# Shaping a minibinder against a HEPN domain protein

The surface our binder covered was a patch of helices and an adjoining loop, with hydrophobic side chains set among lysines, asparagines and acidic residues. It belonged to the pEK499-p136 HEPN domain-containing protein from Labilibaculum filiforme.

The target sequence: MQHDFEDHEIKFHTHQLYYNSIFISLYSFLEKKMNQLCKLAEKENILKLNDLNGNGVIKYYNYITKVLLIDLNTVEDEWELIKKYNKLRNQLVHSPVNTIDNKNSNLITIFKSIANLNYKERENSFTFEIADKQLLLDFKKAINSFLHEVFYERIKH

The starting design, a helical minibinder of 90 residues: MSEKLERLLEELLARLREKVAENDDDDDDDDDDEQMERLFDVVDDFVDEKVEPEQANIVYQLAVLLVLAIDDDDLEEVRARIREIVKERQ

Backbone model:
Amino acid sequence: MQHDFEDHEIKFHTHQLYYNSIFISLYSFLEKKMNQLCKLAEKENILKLNDLNGNGVIKYYNYITKVLLIDLNTVEDEWELIKKYNKLRNQLVHSPVNTIDNKNSNLITIFKSIANLNYKERENSFTFEIADKQLLLDFKKAINSFLHEVFYERIKH
Amino acid sequence: MSEKLERLLEELLARLREKVAENDDDDDDDDDDEQMERLFDVVDDFVDEKVEPEQANIVYQLAVLLVLAIDDDDLEEVRARIREIVKERQ
Repeated sequence: MQHDFEDHEIKFHTHQLYYNSIFISLYSFLEKKMNQLCKLAEKENILKLNDLNGNGVIKYYNYITKVLLIDLNTVEDEWELIKKYNKLRNQLVHSPVNTIDNKNSNLITIFKSIANLNYKERENSFTFEIADKQLLLDFKKAINSFLHEVFYERIKH
Repeated sequence: MSEKLERLLEELLARLREKVAENDDDDDDDDDDEQMERLFDVVDDFVDEKVEPEQANIVYQLAVLLVLAIDDDDLEEVRARIREIVKERQ
């Protein structure tokens, strides 16, 4: 009985690491494309990307929408999903066992709202996993739609 | 020139801090995005009221730094960054 549980956990973690790797690669692609757009636009603006505090896609989005004044209302849903995935990516990179302190109620609420993200809630911890490739397909679709609109609006302006 | 711009930005910062203080009573009611939108409304009103058209772009862009740092404990680093930008990039 105890050995059966441990074998199951080992297989579960191996599968989880595979999907995590794909997710991080998708996230890195998004981050790279947003960074490239911001860097090209810096030449025409007083404020440079590195003048902003923060890092990653949130910083790049703020530069795109607040400094470049690009209107991304048409992909607001995609951006809301990307913000949730930013939180997920940060935990995947910094939490080797995919665990959130149960005191972080806001982050737990966000993770519960992510479609196709599995989770277990315990007295002292919240654990999560990417168990369904549909999450990855949803992310790829959101990235493609978001980046398409960002580049379209940049060309228009 | 740069002294006038710095005074404008300090006045703007004071208005932003006042707006943050008004909202502090509603702890987790506000989404970070909604708070940011309210702060940018303050920036828009300030620029319309106090800033000549030829300075509007630089004031707005520097205001982005202020809004994004408003809850930062180290606002003096943001001020120093603004002074360097004003010096270098006019």

All structures and binding effects here were computed, and none was measured. I will mark the target's residues with the word "target"; all others belong to the binder.

## 1. I58->A and R81->K

I58, in helix 3, rested against target I46. R81, in helix 4, lay against target D51 and hydrogen-bonded to its backbone and to target N53. The computed result for this pair was essentially unaltered binding.

A58 only grazed target I46, and K81 kept target D51 but lost target N53, suggesting that the lost contacts mattered little here. The starting sequence remained the working design.

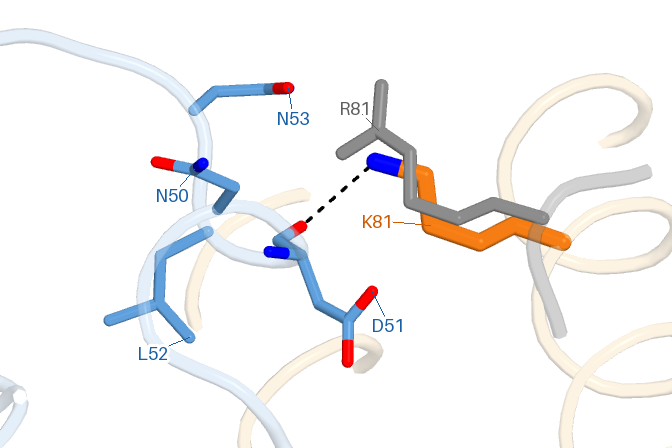
R81->K beside target D51 and N53, with the old side chain gray, the new one orange and target residues blue. These views use one predicted model apiece and draw its polar contacts as dashes; a bond that most other predictions lack is treated as absent in the text.

## 2. N57->E and L68->K

Both positions lay in helix 3, where N57 brushed target I46 and L68 packed against target L52 and N62. In terms of predicted binding, this mutant was an improvement, and it became the working design.

The binder shifted its pose. E57 met target L69, while K68 lay against target D51 and hydrogen-bonded to target N53. Farther away, D31 and E37 formed salt bridges with target K87 and K83, respectively. Lysine plausibly suited the polar loop better than leucine, but I cannot credit either mutation alone.

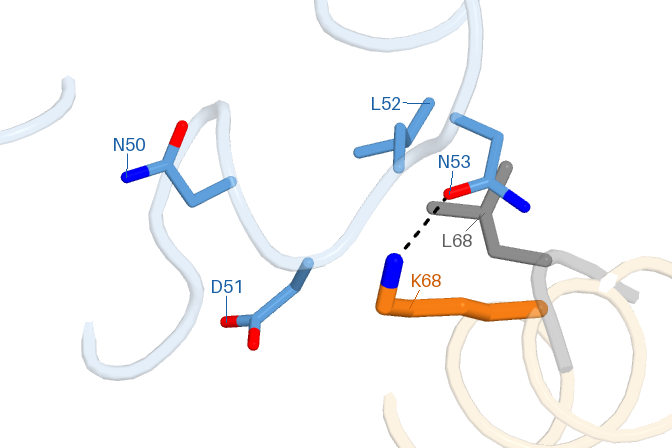
L68->K near target D51, L52 and N53, with the old binder laid onto the new pose.

## 3. K68->R and D71->E

K68 touched target D51, and both it and D71, a helical turn away, hydrogen-bonded to target N53. The modelled consequence of lengthening both side chains was weakened binding, so neither mutation was kept.

Yet R68 gained a salt bridge with target D51 and a hydrogen bond to the backbone of target N50, and E71 still bonded to target N53. The contacts did not explain the loss.

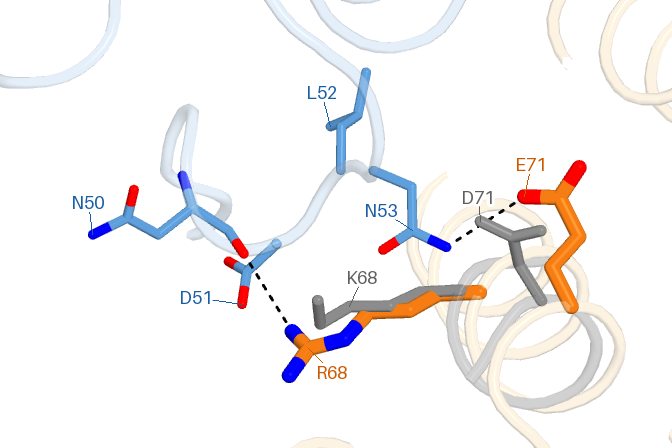
K68->R and D71->E beside target N50, D51 and N53.

## 4. Y60->K and D72->P

Along helix 3, Y60 leaned on target L69 and D72 hydrogen-bonded to target N53. Here's what these mutations did: they lowered predicted affinity, and were dropped.

Neither new residue kept a lasting contact, and K68 and D71 also lost their hydrogen bonds to target N53. Proline lacks a backbone amide hydrogen and may have distorted the helix, although its effect was not isolated.

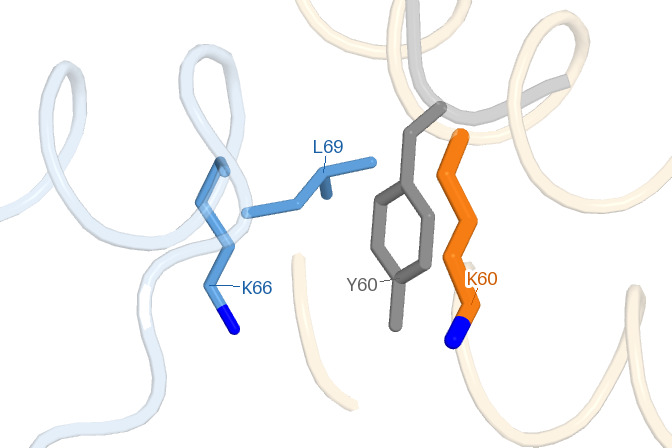
Y60->K near target K66 and L69.

## 5. E34->H and E57->M

E34, in helix 2, skimmed target K87 and N106, while E57 sat against target L69. With these mutations, the binder was predicted to hold the target far less firmly, and the working design stood.

The mutant could not be placed reliably on the target, so I have no new contacts to describe. Removing negative charges near a lysine-bearing surface was one possible cause.

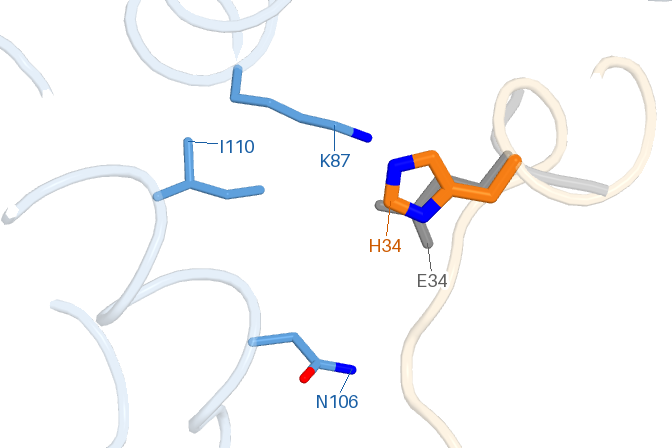
E34->H with target K87, N106 and I110.

## 6. Y60->F and R83->K

Y60 contacted target L69, whereas R83, in helix 4, had no regular partner on the target. The calculation gave much weaker binding, and the mutant was set aside.

F60 still touched target L69, and K83 stayed out of contact. Both mutations looked conservative, and the contacts offered no reason for so large a drop.

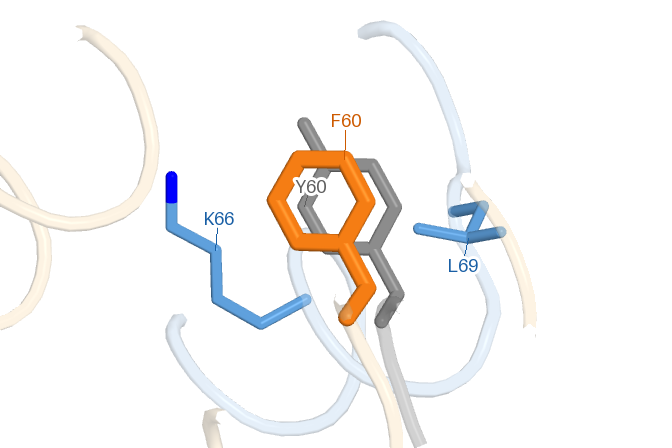
Y60->F beside target K66 and L69.

## 7. M36->E and R81->K

M36, in helix 2, rested on target N53. In the current pose, R81 bonded to the backbone of target I46 and formed a salt bridge with target D51. For predicted binding, this was a step forward, and both mutations entered the working design.

E36 hydrogen-bonded to target N53, as D72 lost its own bond there. K81 retained the arginine's interactions and added packing against target I46. A polar partner for the asparagine may have helped. Still, R81->K had previously appeared in another pose with another mutation, so its share remained unknown.

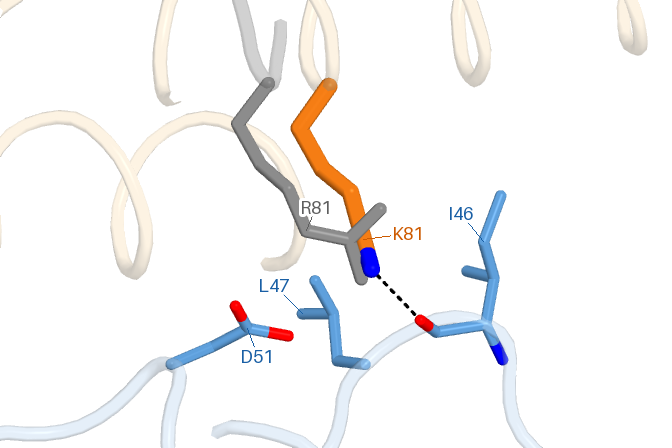
R81->K among target I46, L47 and D51.

## 8. Q61->H and D71->M

In helix 3, Q61 lay against target L47, and D71 by now had no persistent contact. The predicted consequence was strengthened binding, making this mutant the working design.

H61 packed against target L47 and V67 and hydrogen-bonded to the latter's backbone, while M71 scarcely reached target N53. E34 gained a hydrogen bond to target N106, and E36 switched from target N53 to target N62. Histidine's flat, polar ring may have suited a hydrophobic spot with accessible backbone, though the mutations were not tested separately.

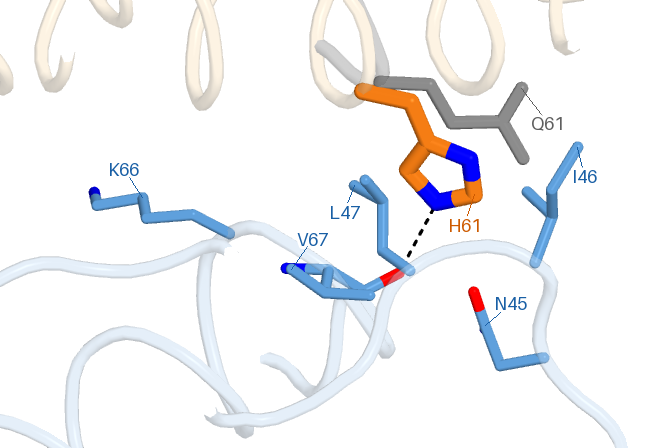
Q61->H among target I46, L47, K66 and V67.

## 9. F40->Y and Q90->S

F40, in helix 2, lay across target N62 and K66, and Q90, at the chain's end, was off the interface. What did these mutations do? They left predicted affinity about the same, and were not kept.

Y40 covered the same residues, while E36 moved back to target N53. The ring probably did the work here, with or without a hydroxyl.

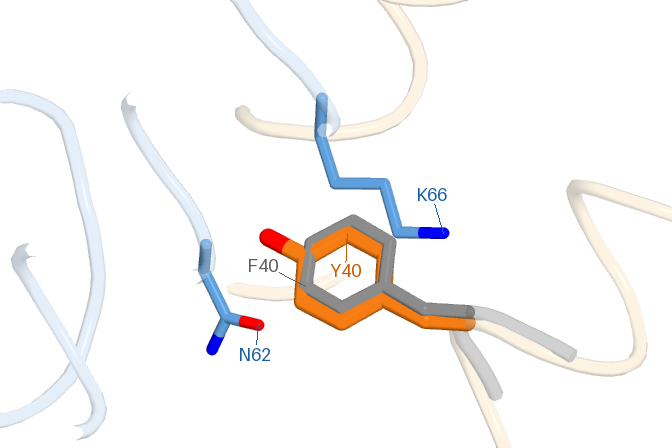
F40->Y against target N62 and K66.

## 10. D25->A and D72->T

D25, in helix 1, had no stable contact, and D72 was again hydrogen-bonded to target N53. With this pair, the modelled binder held the target about as firmly, leaving the working design unchanged.

A25 remained off the interface and T72 only brushed target N53, while K68 gained a bond to the backbone of target N50. The aspartate's hydrogen bond seemed replaceable.

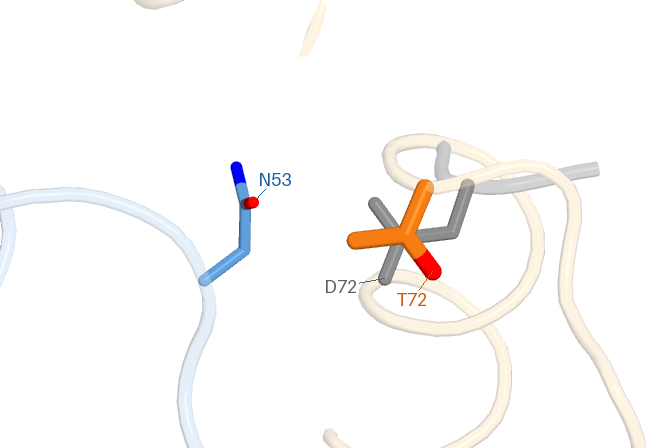
D72->T beside target N53.

## 11. E34->D and I85->L

E34 hydrogen-bonded to target N106, and I85, in helix 4, nestled against target I46 and L47. Computed binding was practically unaltered, so the working design stayed.

D34 formed a salt bridge with target K87 instead, and L85 kept both hydrophobic partners. Apparently each site tolerated a new shape with similar chemistry.

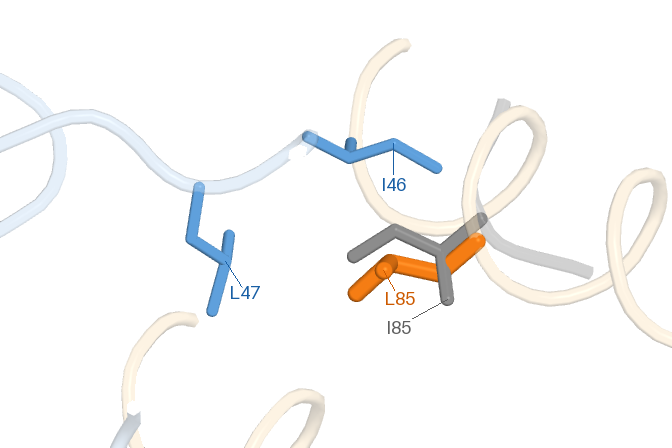
I85->L against target I46 and L47.

## 12. F40->Y and Y60->K

Both rings touched target K66, with F40 also on target N62 and Y60 on target L69. In terms of expected binding, this mutant was neither a gain nor a loss, and it was not carried forward.

Y40 kept target K66, and K60 kept target L69. Lysine's hydrocarbon stretch may have partly replaced the ring, something it had not managed alongside P72.

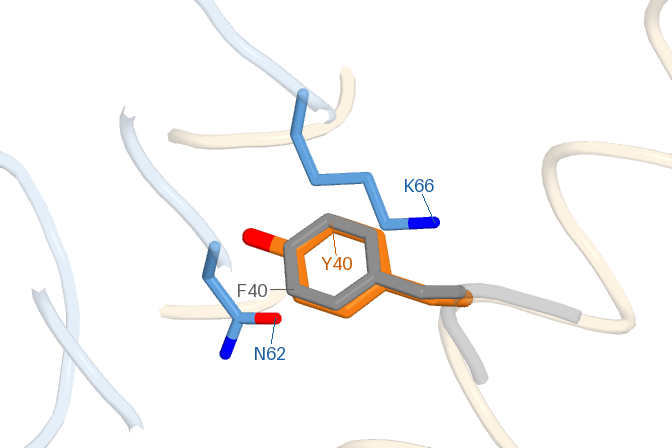
F40->Y with target N62 and K66.

## 13. K68->E and K81->L

K68 lay against target D51 and N53. K81 formed a salt bridge with target D51, touched target L47 and bonded to the backbone of target I46. The computed consequence was greatly weakened binding, and the mutant was discarded.

E68 hydrogen-bonded to target N53, but L81 lost contact, and E84 and I85 came away from the target loop too. The likely problem was lost positive charge, and added negative charge, around target D51, though I cannot divide the blame between the mutations.

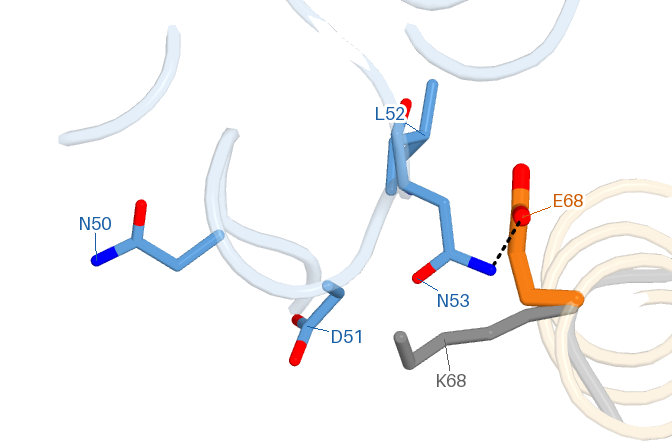
K68->E near target D51, L52 and N53.

## 14. E57->N and V64->I

E57 touched target L69, while V64, midway along helix 3, sat among target L47, L52, K66 and V67. Here's what this pair did: it sharply lowered predicted affinity, and neither mutation was retained.

N57 still met target L69, but I64 lost target L47, and K68 and D72 lost target N53. The larger isoleucine may have crowded a snug site. Alternatively, the charge at position 57 mattered, since both mutants that removed it fared much worse.

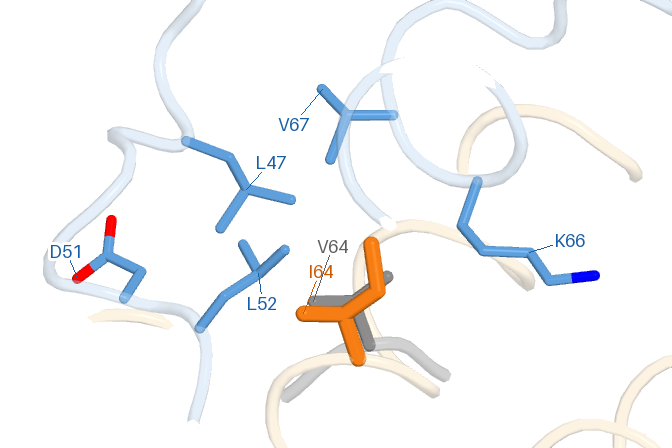
V64->I among target L47, L52, K66 and V67.

## 15. E34->D and F40->Y

E34 bonded to target N106, and F40 rested on target N62 and K66. With these mutations, the binder was expected to hold the target about as firmly, and the working design remained.

D34 again paired with target K87, Y40 preserved the ring's contacts, and D28 picked up target N106. Polar partners at this edge appeared interchangeable.

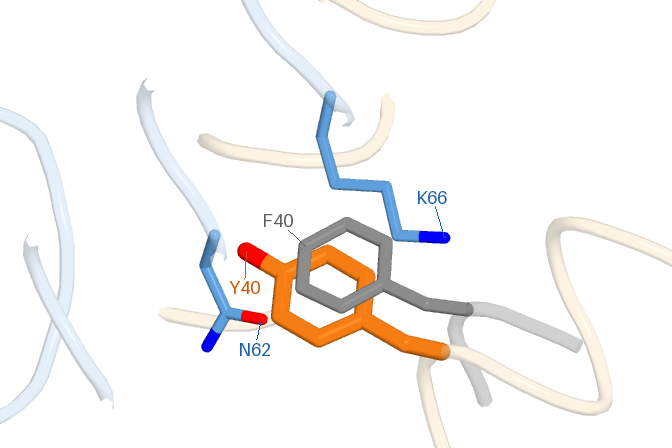
F40->Y beside target N62 and K66.

## What this target wanted

The best design was mutant 8, with far better predicted binding than the start and a confidently modelled interface. It carried M36->E, N57->E, Q61->H, L68->K, D71->M and R81->K.

Its sequence: MSEKLERLLEELLARLREKVAENDDDDDDDDDDEQEERLFDVVDDFVDEKVEPEQAEIVYHLAVLLVKAIMDDDLEEVRAKIREIVKERQ

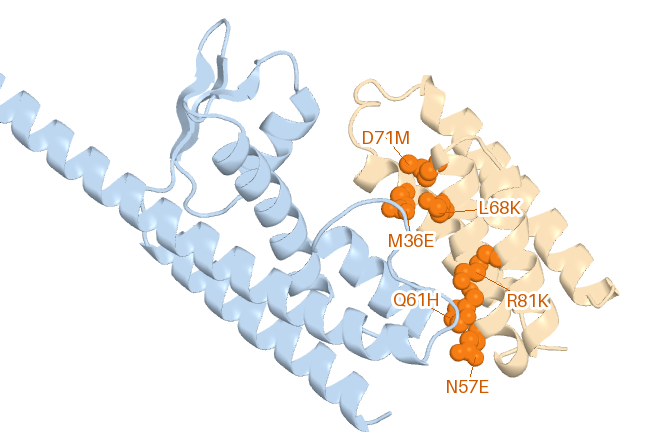
The whole final complex, with the target pale blue, the binder pale orange and side chains that differ from the start as orange spheres.

Mutations always came in pairs, so please take my conclusions about single positions as inferences. The predictions favored a closely packed center, with compact V64 and the hydrogen-bonding ring of H61 against target L47 and V67. Around it, hydrophobic L65 and I85 covered the target loop, and aromatic F40 and Y60 flanked target K66.

Beyond that center, they favored complementary polarity: lysines at 68 and 81 beside target D51, acidic D31, E37 and D44 facing target lysines, a hydrogen-bonding glutamate at 36, and a glutamate at 57. They tolerated aspartate at 34, tyrosine at 40 and leucine at 85.

Above all, the predictions argued against stripping the positive charges from 68 and 81, removing the acid at 57 or enlarging 64. They also disfavored the mutant with proline in helix 3, and even the mild-looking pairs F60 with K83 and R68 with E71.